Q: Which surface of the target, a MarR-family transcriptional regulator from Bacteroidota, does this 94-residue minibinder cover?
Target sequence: MNTNLSTQEIYTLLTGRLSMTLNRTLLQQFKANNIPLTREQWSILAVLWKEDGCSQQTLATETHRDKPSVTRLLDKMEKDNLIVRKAHENDRRLNLIYLTEKGKSYEKDAFRIVNEIELIATKGLTDFQIQNLKDAVRTIMSNIENR
Starting binder: PSIVELMKSDDVYDRLLGHFLAHGRLVILFKRFEDLIEEYFDAGGDDEEINKKINEVLAEIDELMALMNKIEKELGMEVVYEAYLKFKEEYANR

Co-folded model of the target and the binder:
Amino acid sequence: MNTNLSTQEIYTLLTGRLSMTLNRTLLQQFKANNIPLTREQWSILAVLWKEDGCSQQTLATETHRDKPSVTRLLDKMEKDNLIVRKAHENDRRLNLIYLTEKGKSYEKDAFRIVNEIELIATKGLTDFQIQNLKDAVRTIMSNIENR
Amino acid sequence: PSIVELMKSDDVYDRLLGHFLAHGRLVILFKRFEDLIEEYFDAGGDDEEINKKINEVLAEIDELMALMNKIEKELGMEVVYEAYLKFKEEYANR
């Protein structure tokens, strides 16, 4: 069975305009609510809020960033007292990343804002359409990553 | 001519070129917006001069996107997408 994306769908995927618009909206809402997080910092915190004590490699994988990029981001976040690094007790070359109290403090408000944006963005879509979109994106990402 | 002047041109080729260049400009503007947000909070979250720069970047983003949407509506997404691919190939070979 041949199933091709429409020209409009290919254009949206290639240009990233949807992603840029959602990220702008997120940052405008964070700023309006005095949440001092960039999109990149939020993506790291979102992983840690789910599971504290992640390795830098886990964070790089989960946020789809290369390791030098993650290192620079974590340096800034540590300077801002959002996270701390601790050497792994059994492998000193392995750093584990932990939330500070400040880093924990934004979780409730950040999730509320993200949920509000999601509701606005998906207005008019059925749950079936939303789930199909999520599944399709996960499949595409897996195919690219397993090459 | 500027990206905005191209996008407002009577010439369809110019409008399509302006649309293509606006994509690259948007990437730069979104990066600048993120950098300014970080700078704003590093300064305490109340710096009026940084806030003005943020609003200026957002205004340019809004203008470019409005012009892009107008071009897309007028010419159709098929035409715009084909032009985008041709311009992208041309610039990649330079």

A: It lies along the target's helical stretch from Thr7 to Lys31 and the loop beyond, reaching Lys76 as well. That surface mixes greasy side chains with many positive charges. Every structure here, and every verdict on binding, comes from computation rather than measurement.

Q: What does His23→Glu do in the binder's second helix?

A: It is predicted to boost binding. Histidine hydrogen-bonds to the target's Tyr11 and touches Thr15, whereas glutamate forms a salt bridge with Arg17. That charge pairing probably explains the gain. This variant becomes the parent sequence, the basis for further changes.

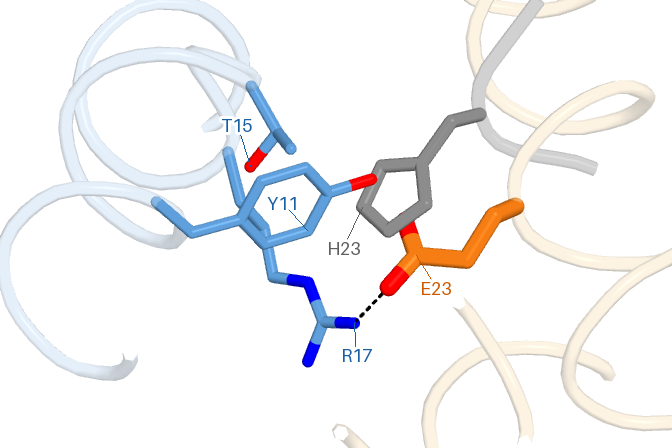
His23→Glu, with the old side chain gray, the new one orange, and target Tyr11, Thr15 and Arg17 blue. These views use one predicted model apiece and draw its polar contacts as dashes; the discussion ignores those that don't recur across predictions.

Q: And shortening it, Glu23→Asp?

A: Predicted binding is about the same. Aspartate loses the bridge to target Arg17 and finds no lasting partner, so that bridge may not be the whole reason glutamate helps. The parent keeps Glu23.

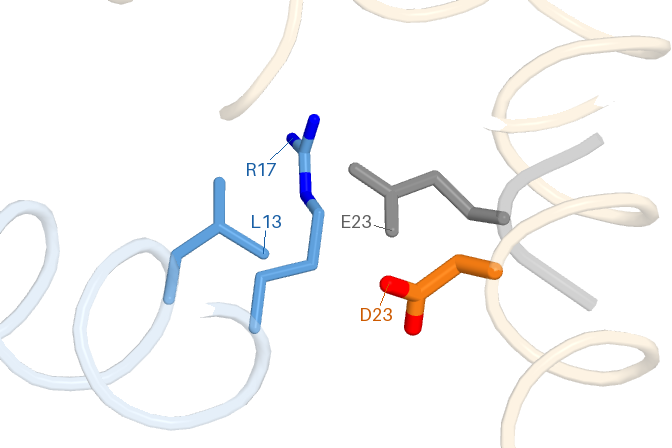
Glu23→Asp, with target Leu13 and Arg17.

Q: What about Val27→Trp, one turn along?

A: Computed binding hardly moves. Valine rests against the target's Met20, while tryptophan makes no consistent contact. Elsewhere, binder Met77 gains a contact as Tyr81 and Tyr84 lose some. Valine stays.

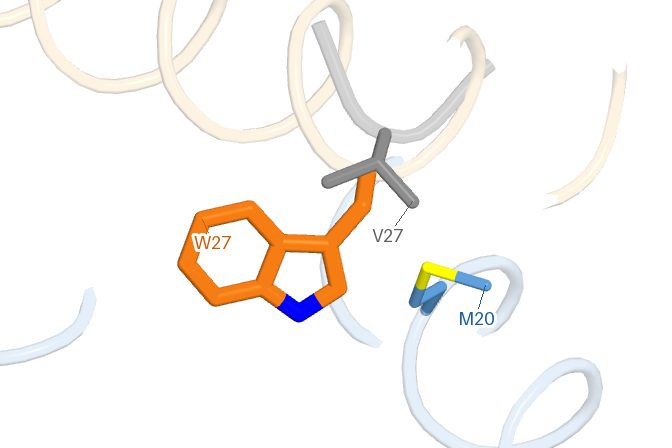
Val27→Trp, with target Met20.

Q: How does Ile54→Leu fare in the third helix?

A: Predicted binding is far weaker. Isoleucine lies against the target's Lys31, and with leucine the binder cannot be placed reliably. The two residues are the same size, so branching may matter, though the contacts cannot show how.

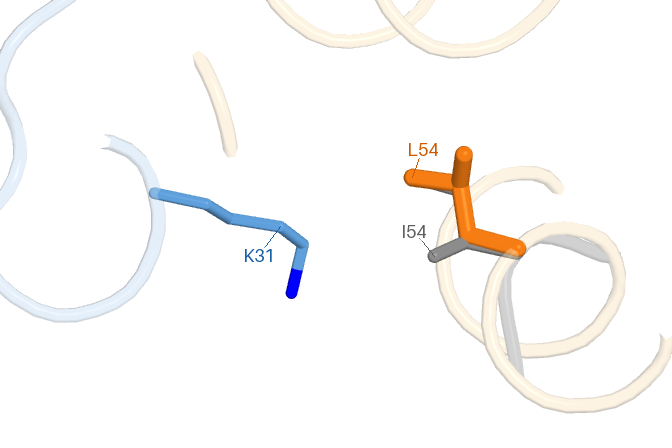
Ile54→Leu overlaid on the parent's pose, with target Lys31.

Q: Back in the second helix, what of Glu34→Ala?

A: It is expected to hurt badly. Glutamate hydrogen-bonds to the target's Asn23 and leans on Leu27. Alanine lacks both the polar tip and the reach, which may be why no dependable binding arrangement emerges.

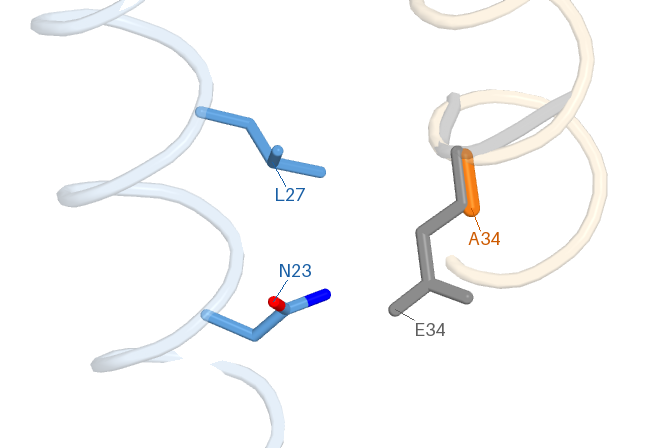
Glu34→Ala overlaid on the parent's pose, with target Asn23 and Leu27.

Q: Does Glu78→Ser, in the fourth helix, make a difference?

A: Predicted binding is essentially unchanged. Neither the parent's glutamate nor serine holds a steady contact with the target, so little seems at stake. Glu78 remains.

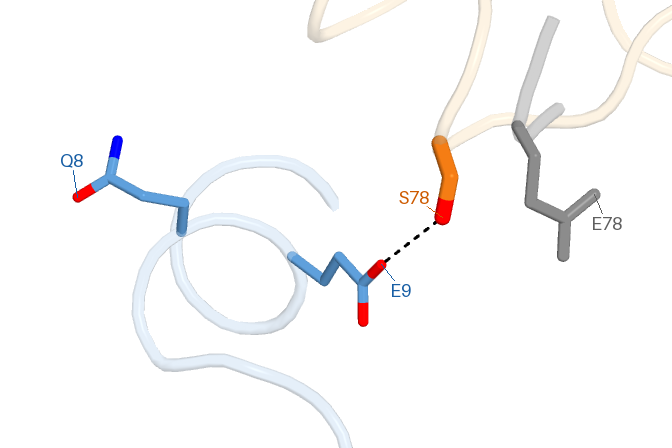
Glu78→Ser, with target Gln8 and Glu9.

Q: What happens with Glu38→Tyr, in the second helix?

A: Computed binding goes down sharply. Glutamate touches the target's Thr38 and forms a salt bridge with Lys76; with tyrosine, the binder's position is uncertain. The lost charge, the bulky ring or both could be responsible.

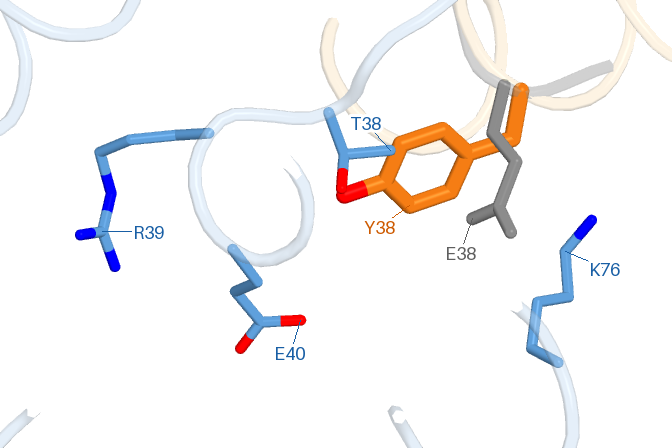
Glu38→Tyr overlaid on the parent's pose, with target Thr38, Arg39, Glu40 and Lys76.

Q: And Asp62→Tyr, in the third?

A: This is predicted to diminish binding greatly. Aspartate pairs with the positive charge of target Arg24, which a large neutral ring cannot do. That plausibly explains why the variant yields no trustworthy complex.

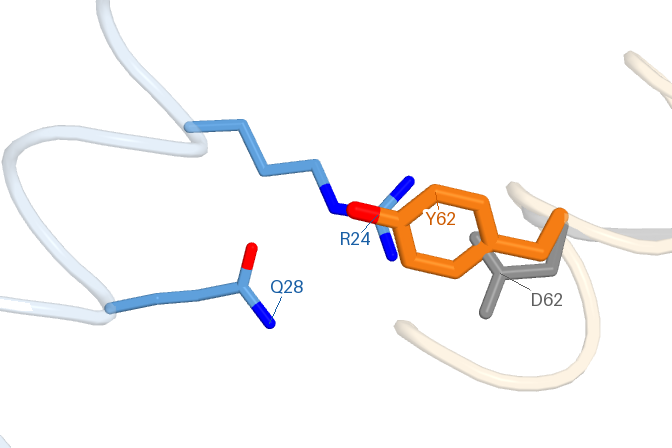
Asp62→Tyr overlaid on the parent's pose, with target Arg24 and Gln28.

Q: What does Glu78→Thr give?

A: Computed binding holds level. Threonine only grazes the target's Gln8, where glutamate has no firm partner. As with serine, this edge position looks tolerant, and the parent is unchanged.

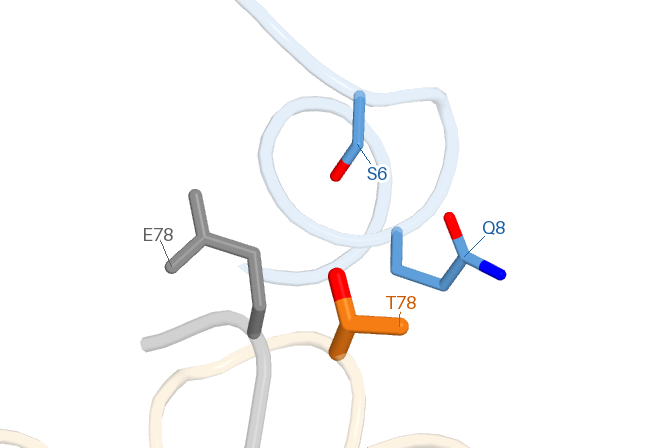
Glu78→Thr, with target Ser6 and Gln8.

Q: How about Phe33→Leu, in the middle of the second helix?

A: Predicted binding is much weaker. The phenyl ring spans the target's Arg24 and Leu27, but leucine reaches only Leu27. Binder Glu34 and Ile37 also lose contacts, suggesting that the ring helps seat this stretch of helix.

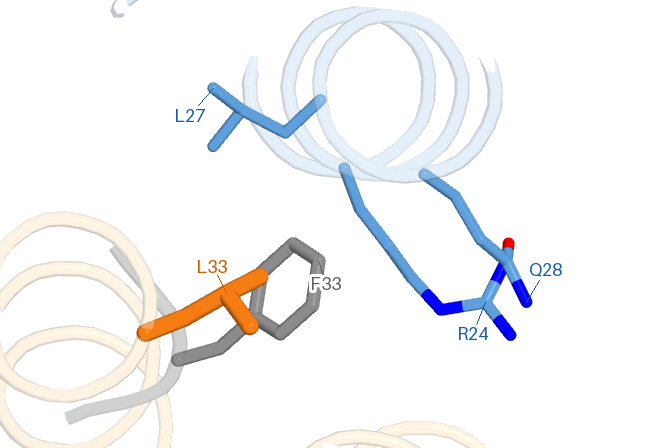
Phe33→Leu, with target Arg24, Leu27 and Gln28.

Q: And Phe41→Trp, near that helix's end?

A: Computed binding goes up. Both rings nestle against the target's Lys31 and loop residues Asn34, Ile35 and Pro36. The broader indole probably covers this patch more fully, even though binder Glu38 loses its salt bridge to Lys76. The parent sequence now carries Glu23 and Trp41.

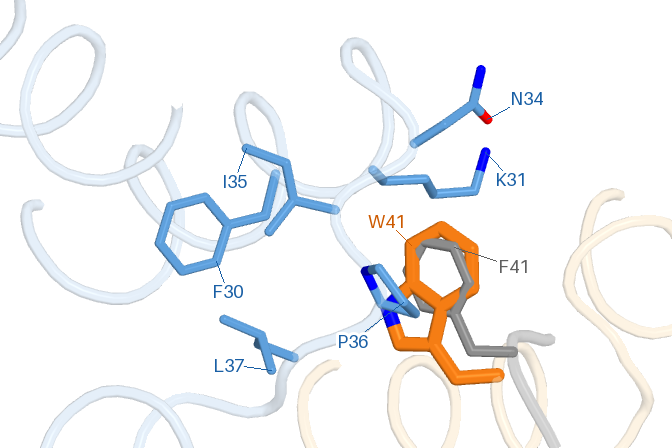
Phe41→Trp, with target Phe30, Lys31, Asn34, Ile35, Pro36 and Leu37.

Q: What does Leu58→Phe do in the third helix?

A: It is expected to hurt considerably. Phenylalanine touches the same target residues as leucine, Arg24 and Gln28. Farther off, though, binder His19 and Glu23 lose the packing against Tyr11 that they have in this parent. The ring may nudge the binder out of alignment.

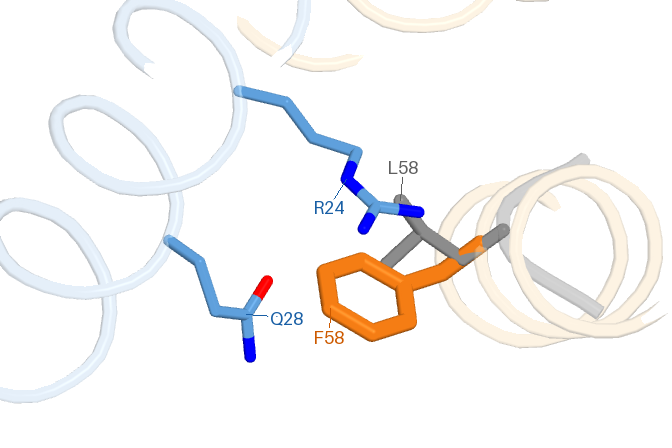
Leu58→Phe, with target Arg24 and Gln28.

Q: And Leu58→Asp?

A: Predicted binding stays roughly where it is. Aspartate replaces greasy contact with a salt bridge and a backbone hydrogen bond involving target Arg24, plus a hydrogen bond to Gln28. Size seems to matter more than polarity here. Leucine is retained.

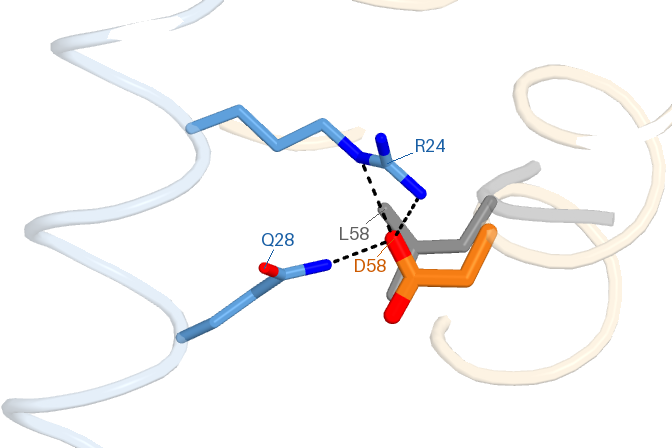
Leu58→Asp, with target Arg24 and Gln28.

Q: What follows from Glu34→Arg?

A: Computed binding falls steeply. In the current parent, Glu34 forms a salt bridge with the target's Arg39. Arginine would set like charges side by side, a likely reason the binder finds no convincing placement.

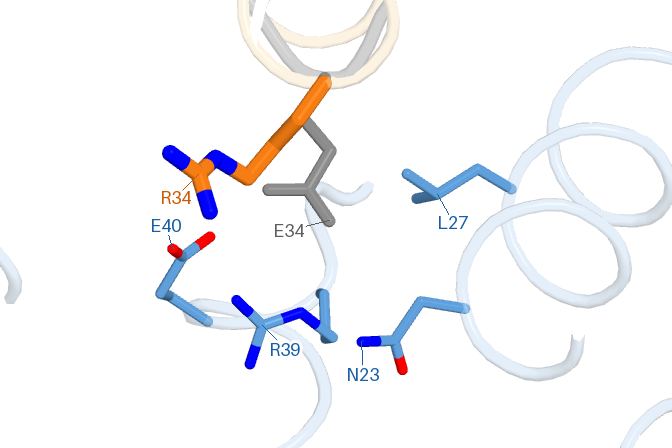
Glu34→Arg overlaid on the parent's pose, with target Asn23, Leu27, Arg39 and Glu40.

Q: What about Tyr40→His, beside Trp41?

A: No real shift in binding is predicted. Either ring lies against the target's Lys31, so the smaller one apparently suffices. The parent keeps tyrosine.

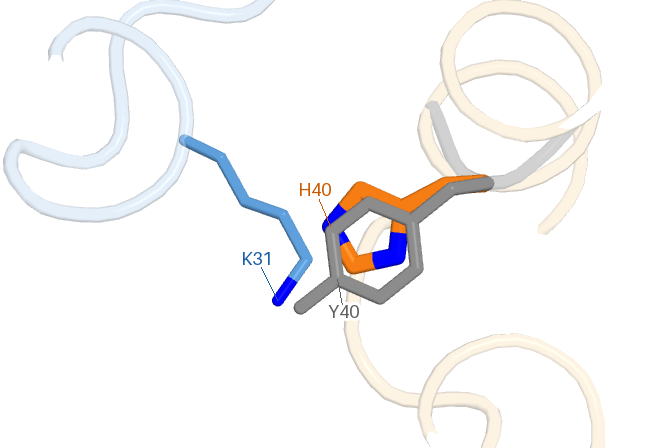
Tyr40→His, with target Lys31.

Q: How does Phe33→Trp turn out?

A: It is predicted to diminish binding markedly. Tryptophan still meets the target's Arg24 and Leu27 and adds Asn23, but binder Val27 loses Met20, and Ile37 loses Leu27 and Lys31. The larger ring may prop its neighbors away from the surface.

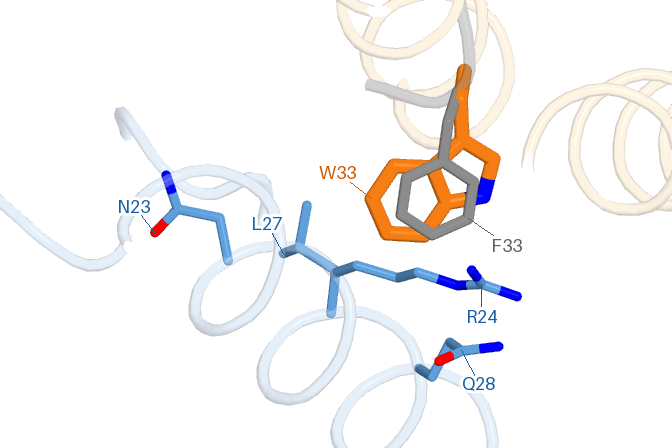
Phe33→Trp, with target Asn23, Arg24, Leu27 and Gln28.

Q: And Glu34→Asp?

A: Predicted binding is weaker, though the drop is smaller than with alanine or arginine. Aspartate keeps the charge but only brushes the target's Leu27 and Arg39, without the salt bridge. The position appears to need length as well as acidity.

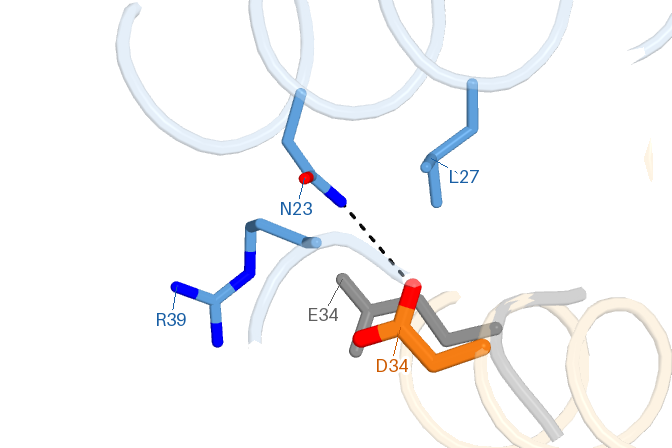
Glu34→Asp, with target Asn23, Leu27 and Arg39.

Q: What does Phe33→Ala do?

A: Computed binding goes down a long way. Alanine loses the ring's hold on target Arg24 and Leu27, and the binder shifts, pulling its His19 and Glu23 off Tyr11. With leucine and tryptophan, this suggests a site closely matched to phenylalanine.

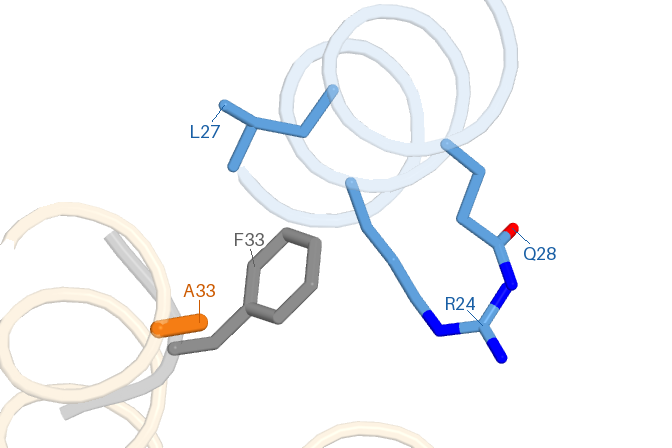
Phe33→Ala, with target Arg24, Leu27 and Gln28.

Q: Which design comes out best overall?

A: The one carrying His23→Glu and Phe41→Trp. Its predicted binding is far stronger than the starting binder's, and its interface is modelled with confidence.
Final sequence: PSIVELMKSDDVYDRLLGHFLAEGRLVILFKRFEDLIEEYWDAGGDDEEINKKINEVLAEIDELMALMNKIEKELGMEVVYEAYLKFKEEYANR

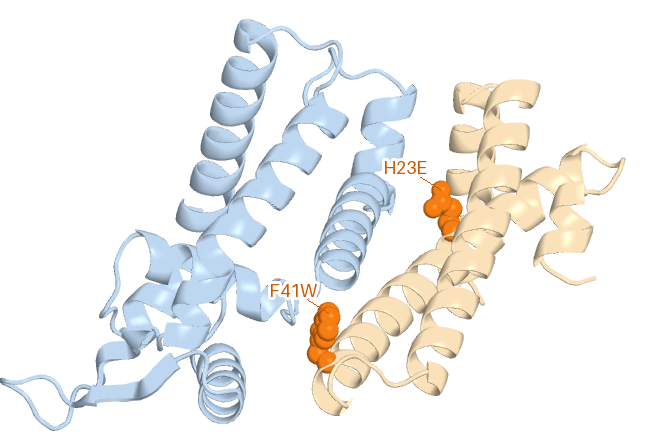
The final complex, with the target pale blue, the binder pale orange, and side chains that differ from the start as orange spheres.

Q: So what does this target want from a binder?

A: The predictions favor closely fitted hydrophobic side chains: Phe33 over the target's Arg24 and Leu27, Ile54 against Lys31, and Trp41 at the adjoining loop. They also favor acids facing its positive charges: Glu23 by Arg17, Glu34 by Arg39, Glu38 by Lys76 and Asp62 by Arg24. Aspartate does about as well at binder position 23, but not at 34. Binder His19, Met77, Tyr81 and Tyr84 surround target Tyr11, though no variant tests them.

Binder positions 27, 40 and 78 tolerate the changes tried, and 58 accepts leucine or aspartate. The predictions argue against resizing Phe33, putting leucine at 54, shortening Glu34 or reversing its charge, and placing aromatic rings at 38, 58 or 62.